Q: The target is the HicB-like antitoxin of toxin-antitoxin system domain-containing protein, from Lactobacillales.

Target sequence: MIEDKVYIYPIYITVDLAEEYPYFVEIPDVEGYTQGKDLAEAITMARDYIGFAVIDKLEQNEPLPLPDQIAYQQKNTQIKTLVDINFKKYKAQRDNKVVKKTLTIPNYLNELGIERGINFSLTLTEALKEKLGV

Starting minibinder: GLQERKKELEEAIALAKESKEESPKLSKEEQKELYEILGDVQFPDGKGKGVFVAMLLQMPADAAFGLAIRALSRVLEKVEEAIAAEEAARNQ

Predicted structure:
Amino acid sequence: MIEDKVYIYPIYITVDLAEEYPYFVEIPDVEGYTQGKDLAEAITMARDYIGFAVIDKLEQNEPLPLPDQIAYQQKNTQIKTLVDINFKKYKAQRDNKVVKKTLTIPNYLNELGIERGINFSLTLTEALKEKLGV
Amino acid sequence: GLQERKKELEEAIALAKESKEESPKLSKEEQKELYEILGDVQFPDGKGKGVFVAMLLQMPADAAFGLAIRALSRVLEKVEEAIAAEEAARNQ
Repeated sequence: MIEDKVYIYPIYITVDLAEEYPYFVEIPDVEGYTQGKDLAEAITMARDYIGFAVIDKLEQNEPLPLPDQIAYQQKNTQIKTLVDINFKKYKAQRDNKVVKKTLTIPNYLNELGIERGINFSLTLTEALKEKLGV
Repeated sequence: GLQERKKELEEAIALAKESKEESPKLSKEEQKELYEILGDVQFPDGKGKGVFVAMLLQMPADAAFGLAIRALSRVLEKVEEAIAAEEAARNQ
């Protein structure tokens, strides 16, 4: 059961403007690394990393990796900042994300589906869930 | 130990650098194989499992190889610092 609560994690950023992704991020509390082309992307990617790492542990009934539990020596070249995350909301957003797909189907199925009022998106979703075993 | 861990990281970094230089020209299958190799050497237990590998698989190949190199290099730096600290303590 995921609490509806905001957690704050420190992240540490090294900036190297010569790199294609200049913002390298270390997230000690989840032993994670990520990057970004700018600071906003780096923070967004870090939040996503933390969300995925913590949700995975919660679903395995493992202890939550809490902030500031790992001794970490910040290097003088790093920028420290803080990232907020609500794991309940993160999981809901991940679970409910939808995408648009442009597909081709045989015309006779399209015509029959329209005639019978078939919800193509729902039908595809259900078929995919069955084929993927989810 | 630490010396074996350091050697493993150095080998993984070298392979990742070769793969990144070839990545724009490599097939999707070859890139996937290199992701699997990098996953095996990143964690101390050698199982190649973890959130980091899962997130790499969600990225474009060139971005993923770049991140892998930088992350492995950072881990190598920490291992080298630990080796130096052990040597300093032994020489006390």

How does this design sit on the target?

A: Helix 3 of the binder rests on the target's helical Tyr49, Phe52 and Ala53. Helix 4 crosses the target's strands, laying Leu67 against target Phe24, Tyr33, Thr34 and Gln35, and forms salt bridges to target Glu26 and Lys75. All structures and binding effects here are computed, not measured, and may be mistaken.

Q: What happens on mutating the binder's arginine 70 to valine and arginine 74 to leucine?

A: The mutant is predicted to bind far more weakly. Both new side chains touch target Phe24, but the arginines' hydrogen bonds to the target's Tyr21 backbone and Tyr72 disappear, as does Arg74's salt bridge to target Glu26. The binder also shifts, and neither mutation can be blamed alone.

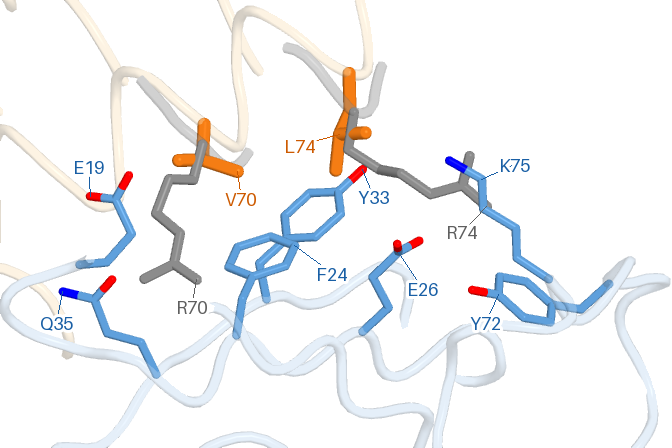
Arginine 70 to valine and arginine 74 to leucine near target Phe24 and Glu26, with old side chains gray, new ones orange and target residues blue. Only one of the repeated predictions is pictured each time, with dashes for its possible hydrogen bonds; a bond that most other predictions lack is treated as absent in the text.

Q: And leucine 67 to arginine?

A: The modelled interface deteriorates severely. The binder can no longer be placed reliably, perhaps because a long, charged side chain fits badly where leucine lay against target Phe24 and Tyr33.

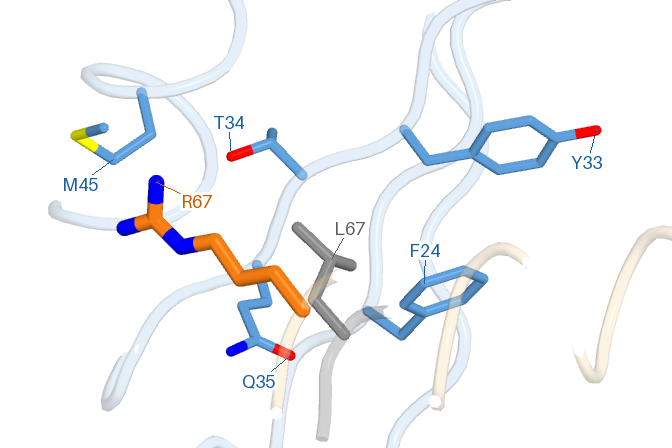
Leucine 67 to arginine, with target Phe24, Tyr33, Thr34 and Gln35.

Q: What about arginine 70 to isoleucine?

A: It is a poorer predicted binder. Isoleucine still meets target Phe24 but loses target Glu19 and the hydrogen bond to the Tyr21 backbone, suggesting that arginine's reach and polar tip both matter.

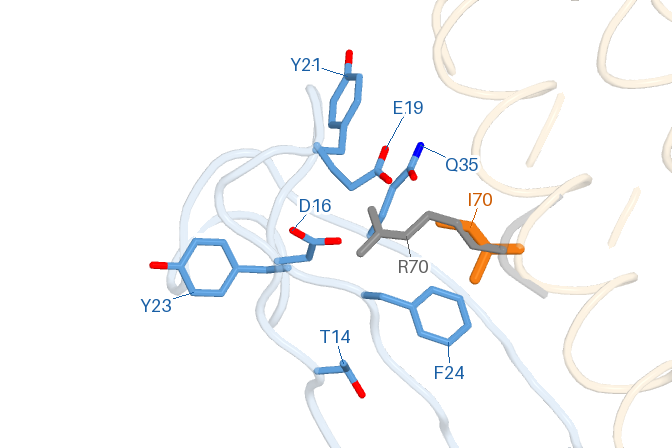
Arginine 70 to isoleucine, with target Glu19, Tyr21 and Phe24.

Q: Leucine 67 to phenylalanine, together with lysine 78 to arginine?

A: The pair is predicted to be deleterious. Both positions keep their partners, but other contacts lapse, including the backbone hydrogen bond between binder Ala63 and target Gln35. The added bulk may unsettle neighbouring residues.

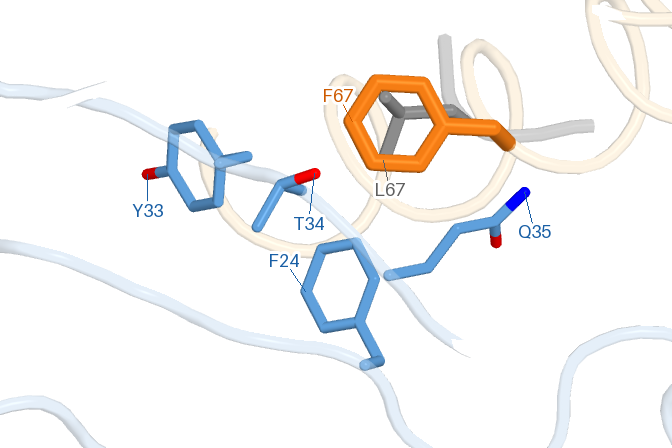
Leucine 67 to phenylalanine, with target Phe24, Tyr33 and Gln35.

Q: How does leucine 67 to histidine fare?

A: It is predicted to bind more weakly. Histidine stays against target Tyr33, Thr34 and Gln35 but loses Phe24, so a flat, polar ring seems a poor substitute for leucine's branched hydrocarbon.

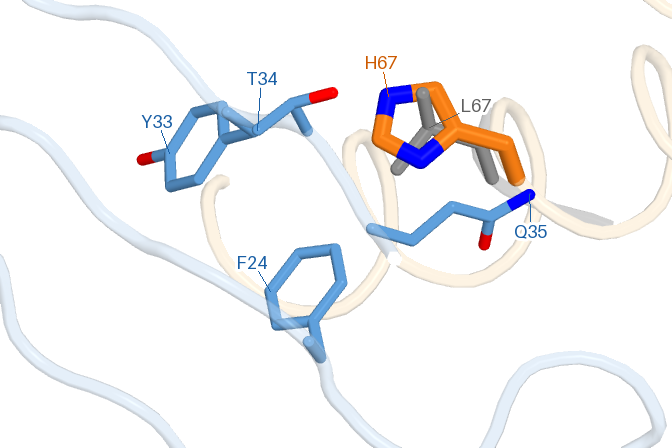
Leucine 67 to histidine, with target Phe24, Tyr33 and Thr34.

Q: What does arginine 74 to methionine do?

A: The modelled interface improves, making this mutant the current lead. Methionine lies against target Phe24 and Glu26, giving up arginine's salt bridge to Glu26 and hydrogen bond to target Tyr72. It also removes a positive charge beside target Lys75, which may outweigh those losses.

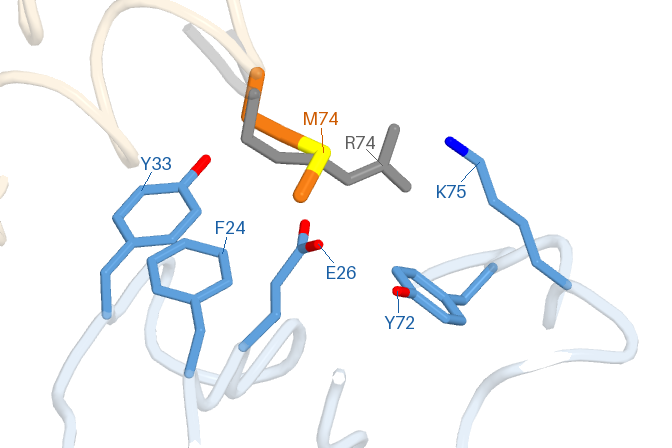
Arginine 74 to methionine, with target Phe24, Glu26 and Lys75.

Q: On that background, what about leucine 67 to phenylalanine alone?

A: Predicted binding is much weaker. No dependable arrangement emerges, so contacts cannot explain it, though the ring may be too bulky for leucine's place.

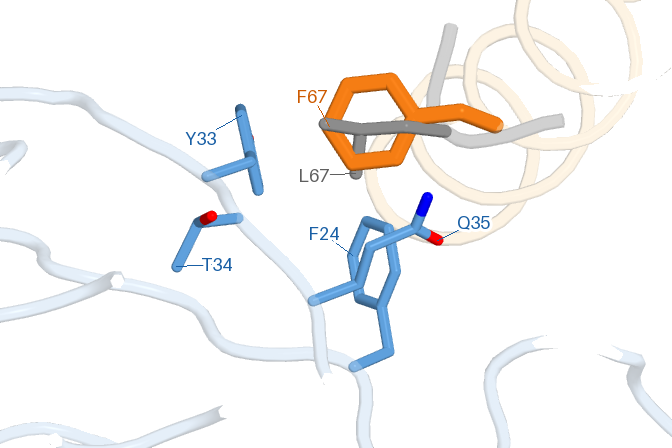
Leucine 67 to phenylalanine, beside target Phe24, Tyr33 and Thr34.

Q: And phenylalanine 43 to tyrosine, in a binder loop?

A: This mutant is predicted to bind more tightly and becomes the current lead. Phenylalanine only grazes target Glu31, whereas tyrosine rests against it and hydrogen-bonds to its backbone, presumably through the added hydroxyl.

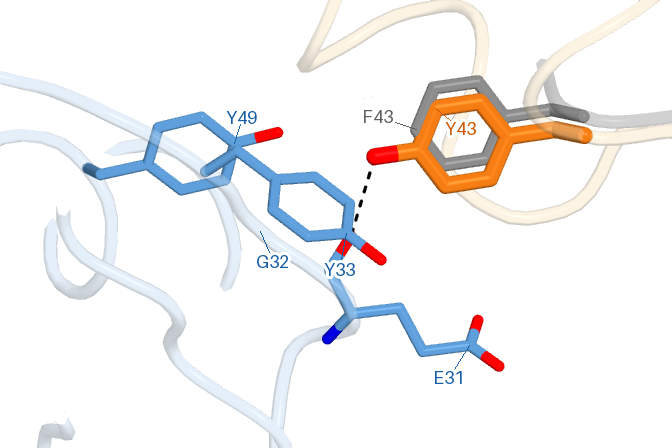
Phenylalanine 43 to tyrosine, with target Glu31, Gly32 and Tyr33.

Q: What of tyrosine 43 to glycine?

A: That is predicted to be deleterious. Both the packing and the hydrogen bond at target Glu31 vanish, supporting the idea that tyrosine anchors this loop.

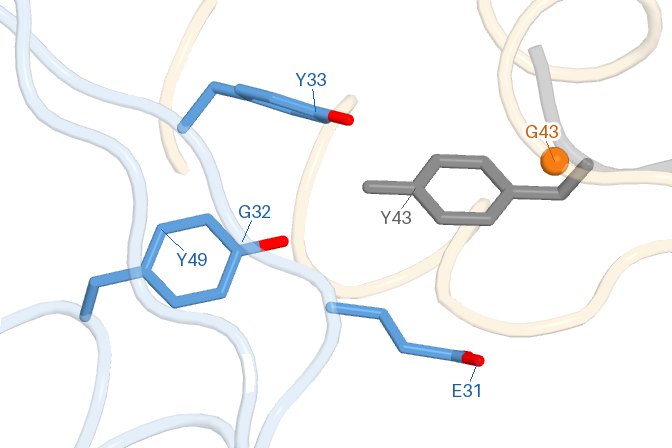
Tyrosine 43 to glycine, with target Glu31, Gly32 and Tyr33.

Q: Methionine 55 to valine, in helix 3?

A: The mutation is predicted to be neutral, so it is not kept. Valine touches target Tyr49 and Phe52 just as methionine does, and a smaller nonpolar group apparently suffices for that.

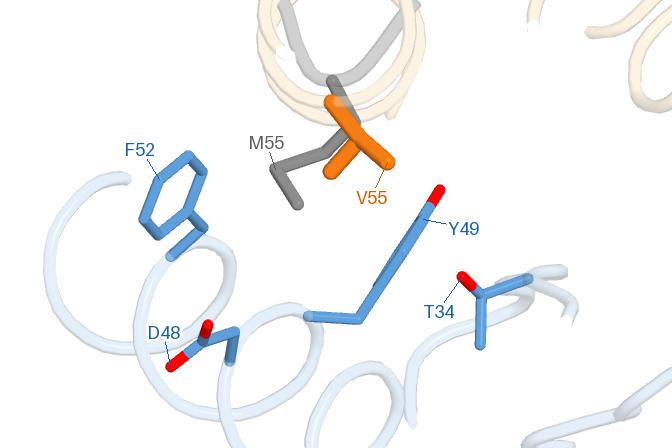
Methionine 55 to valine, with target Tyr49 and Phe52.

Q: How about aspartate 62 to alanine, in helix 4?

A: Predicted binding is essentially unchanged, and the current lead stays. Alanine removes a negative charge near target Glu20 but makes no lasting contact itself. Relieving that repulsion seems to count for little alone.

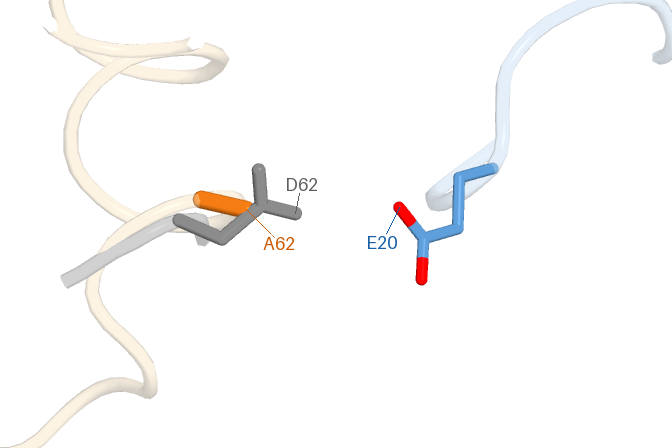
Aspartate 62 to alanine, with target Glu20.

Q: What about methionine 55 to histidine with aspartate 62 to isoleucine?

A: This is a better predicted binder, and both mutations enter the current lead. His55 keeps target Tyr49 and trades target Phe52 for packing and a hydrogen bond at Thr34. Ile62 removes the like charge while only brushing target Glu20. The new hydrogen bond is a plausible contributor, but neither mutation appears separately.

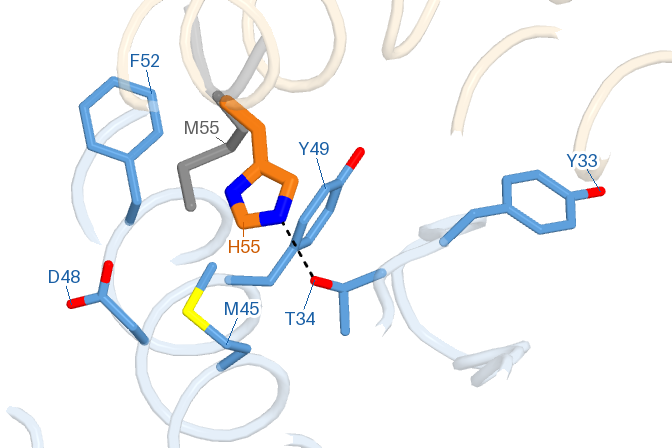
Methionine 55 to histidine, with target Thr34, Tyr49 and Phe52.

Q: Valine 51 to isoleucine, plus histidine 55 to glutamine?

A: The modelled interface deteriorates. Gln55 hydrogen-bonds to target Thr34 and the Tyr33 backbone but leaves Tyr49, while Ile51 loses valine's contact with target Asp56. Lost packing along helix 3 may cost more than the extra hydrogen bond returns.

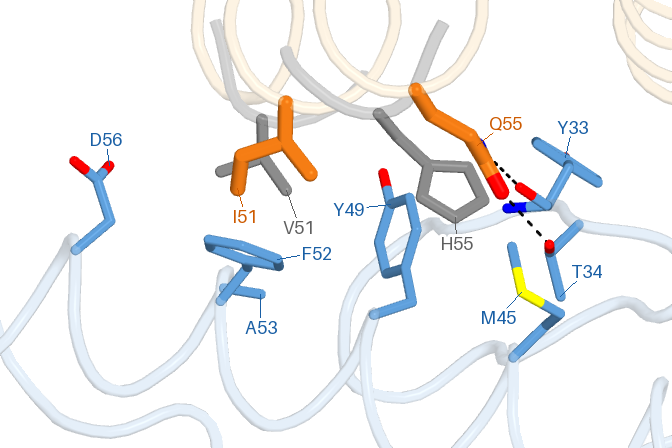
Valine 51 to isoleucine and histidine 55 to glutamine, with target Thr34, Tyr49 and Asp56.

Q: What does methionine 74 to leucine do?

A: It is predicted to bind about as well, and methionine stays. The side chain's contact moves from target Phe24 to Glu26, apparently an even exchange.

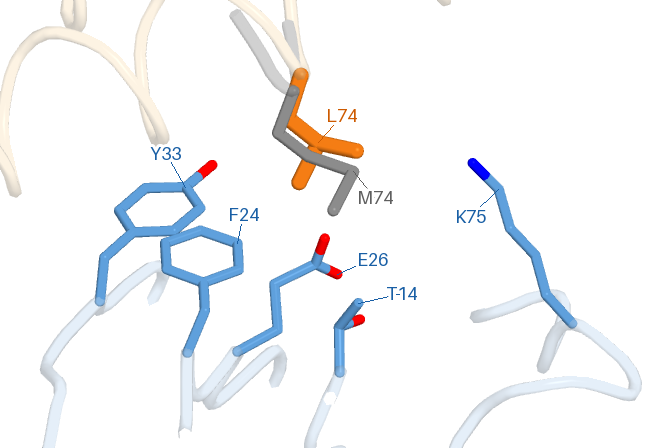
Methionine 74 to leucine, with target Phe24 and Glu26.

Q: And alanine 54 to leucine with leucine 67 to phenylalanine?

A: The mutant is a far poorer predicted binder. Both positions retain their partners and some contacts form elsewhere, but binder Tyr43 and Val51 lose their packing against target Glu31 and Tyr49, respectively. Binder Ala63 again loses its backbone hydrogen bond to target Gln35. Larger side chains may prevent close seating.

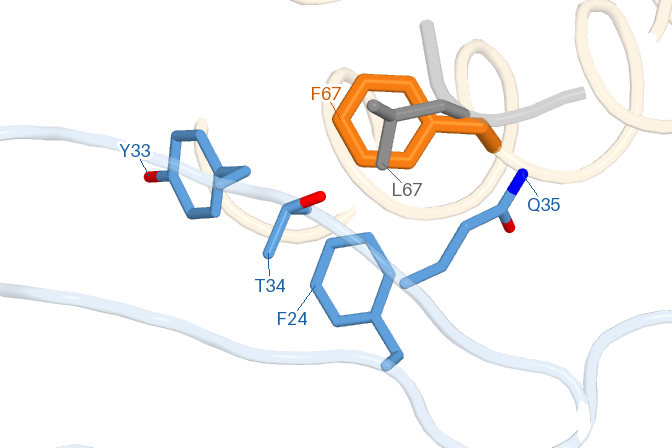
Leucine 67 to phenylalanine, among target Phe24, Tyr33, Thr34 and Gln35.

Q: Glutamine 58 to arginine, along with leucine 67 to lysine?

A: Together they are predicted to be strongly deleterious. There is no trustworthy placement to read contacts from. Binder Gln58 only skims target Asp48 in the current lead, so charge at position 67 is the likelier cause, though it is not isolated here.

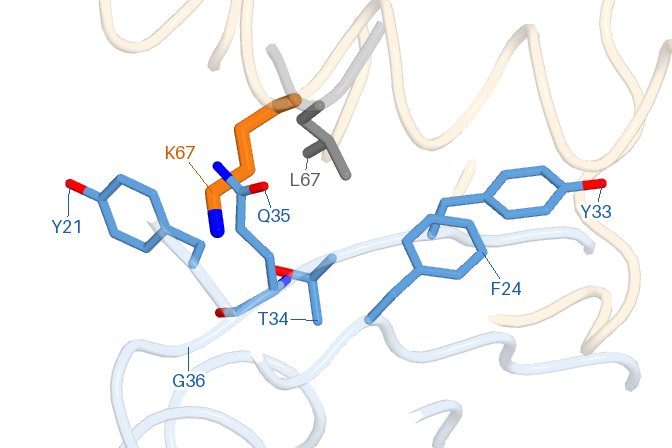
Leucine 67 to lysine, overlaid on the current lead's pose near target Phe24, Tyr33 and Gln35.

Q: How about histidine 55 to aspartate with methionine 74 to arginine?

A: The modelled interface is about as good, and neither is carried forward. Asp55 preserves the hydrogen bond to target Thr34 and the contact with Tyr49. Arg74 regains its salt bridge to target Glu26, along with the like charge near Lys75. The mutations' separate effects could offset each other.

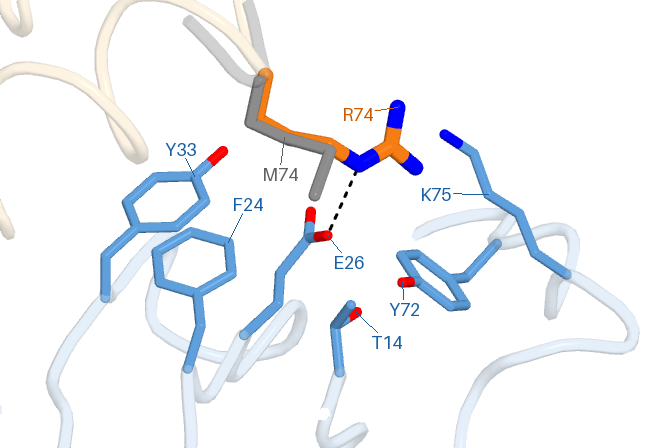
Methionine 74 to arginine, with target Glu26, Tyr33 and Lys75.

Q: Glutamine 42 to asparagine, in helix 2?

A: It is predicted to be neutral and is not adopted. Either amide hardly reaches target Tyr33, so shortening it probably changes little.

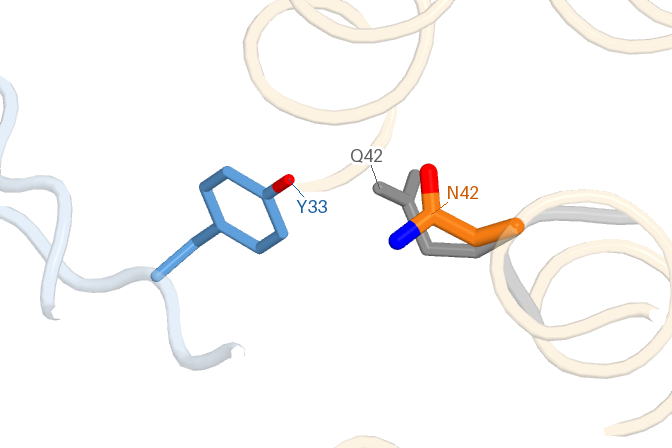
Glutamine 42 to asparagine, with target Tyr33.

Q: What about histidine 55 to isoleucine with alanine 63 to tryptophan?

A: This mutant is predicted to bind much more weakly. Ile55 touches target Tyr49 and Phe52 but loses the hydrogen bond to Thr34, while Trp63 keeps alanine's contacts and adds packing against target Gln35 and Met45. These contacts do not readily explain so large a drop.

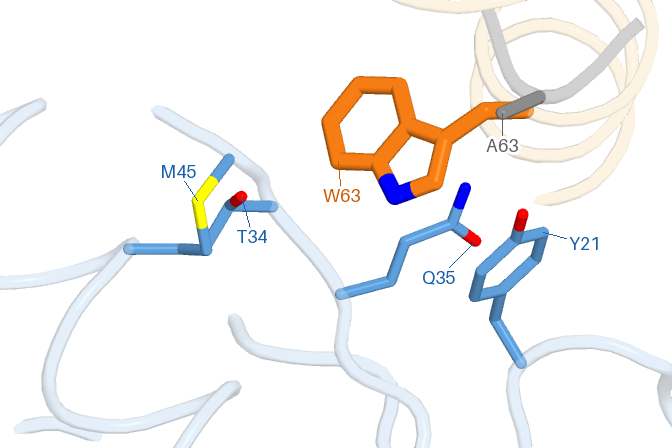
Alanine 63 to tryptophan, with target Tyr21, Gln35 and Met45.

Q: Which design comes out best overall?

A: The current lead, a far better predicted binder than the start. It carries phenylalanine 43 to tyrosine, methionine 55 to histidine, aspartate 62 to isoleucine and arginine 74 to methionine.

Final sequence: GLQERKKELEEAIALAKESKEESPKLSKEEQKELYEILGDVQYPDGKGKGVFVAHLLQMPAIAAFGLAIRALSMVLEKVEEAIAAEEAARNQ

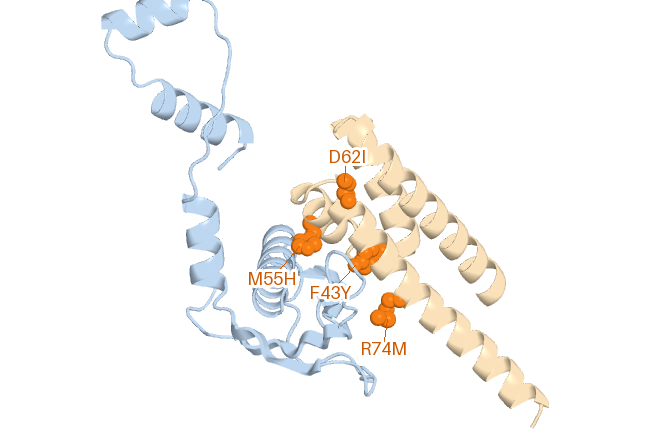
The final complex, with the target pale blue, the binder pale orange and side chains that differ from the start as orange spheres.

Q: What does this target want from a binder?

A: The predictions favor leucine at binder position 67, against target Phe24, Tyr33, Thr34 and Gln35, and arginine at 70, reaching the target's Tyr21 backbone. At 74, near target Lys75, they favor an uncharged methionine or leucine, although arginine is tolerated alongside Asp55. Tyrosine at 43 ties the loop to the target's Glu31 backbone, and histidine at 55, hydrogen-bonded to target Thr34, does well when paired with isoleucine at 62.

Around these, the best model keeps the binder's small Val51 and Ala54 on the target helix and Ala63 by target Tyr21. Salt bridges join binder Lys78 to target Glu26, and binder Glu77 and Glu81 to target Lys75, though their individual worth is untested.

The predictions disfavor rings or positive charges at binder position 67, short nonpolar side chains at 70 and glycine at 43. Extra bulk at 51, 54 or 63 also looks risky, but that evidence comes only from paired mutations.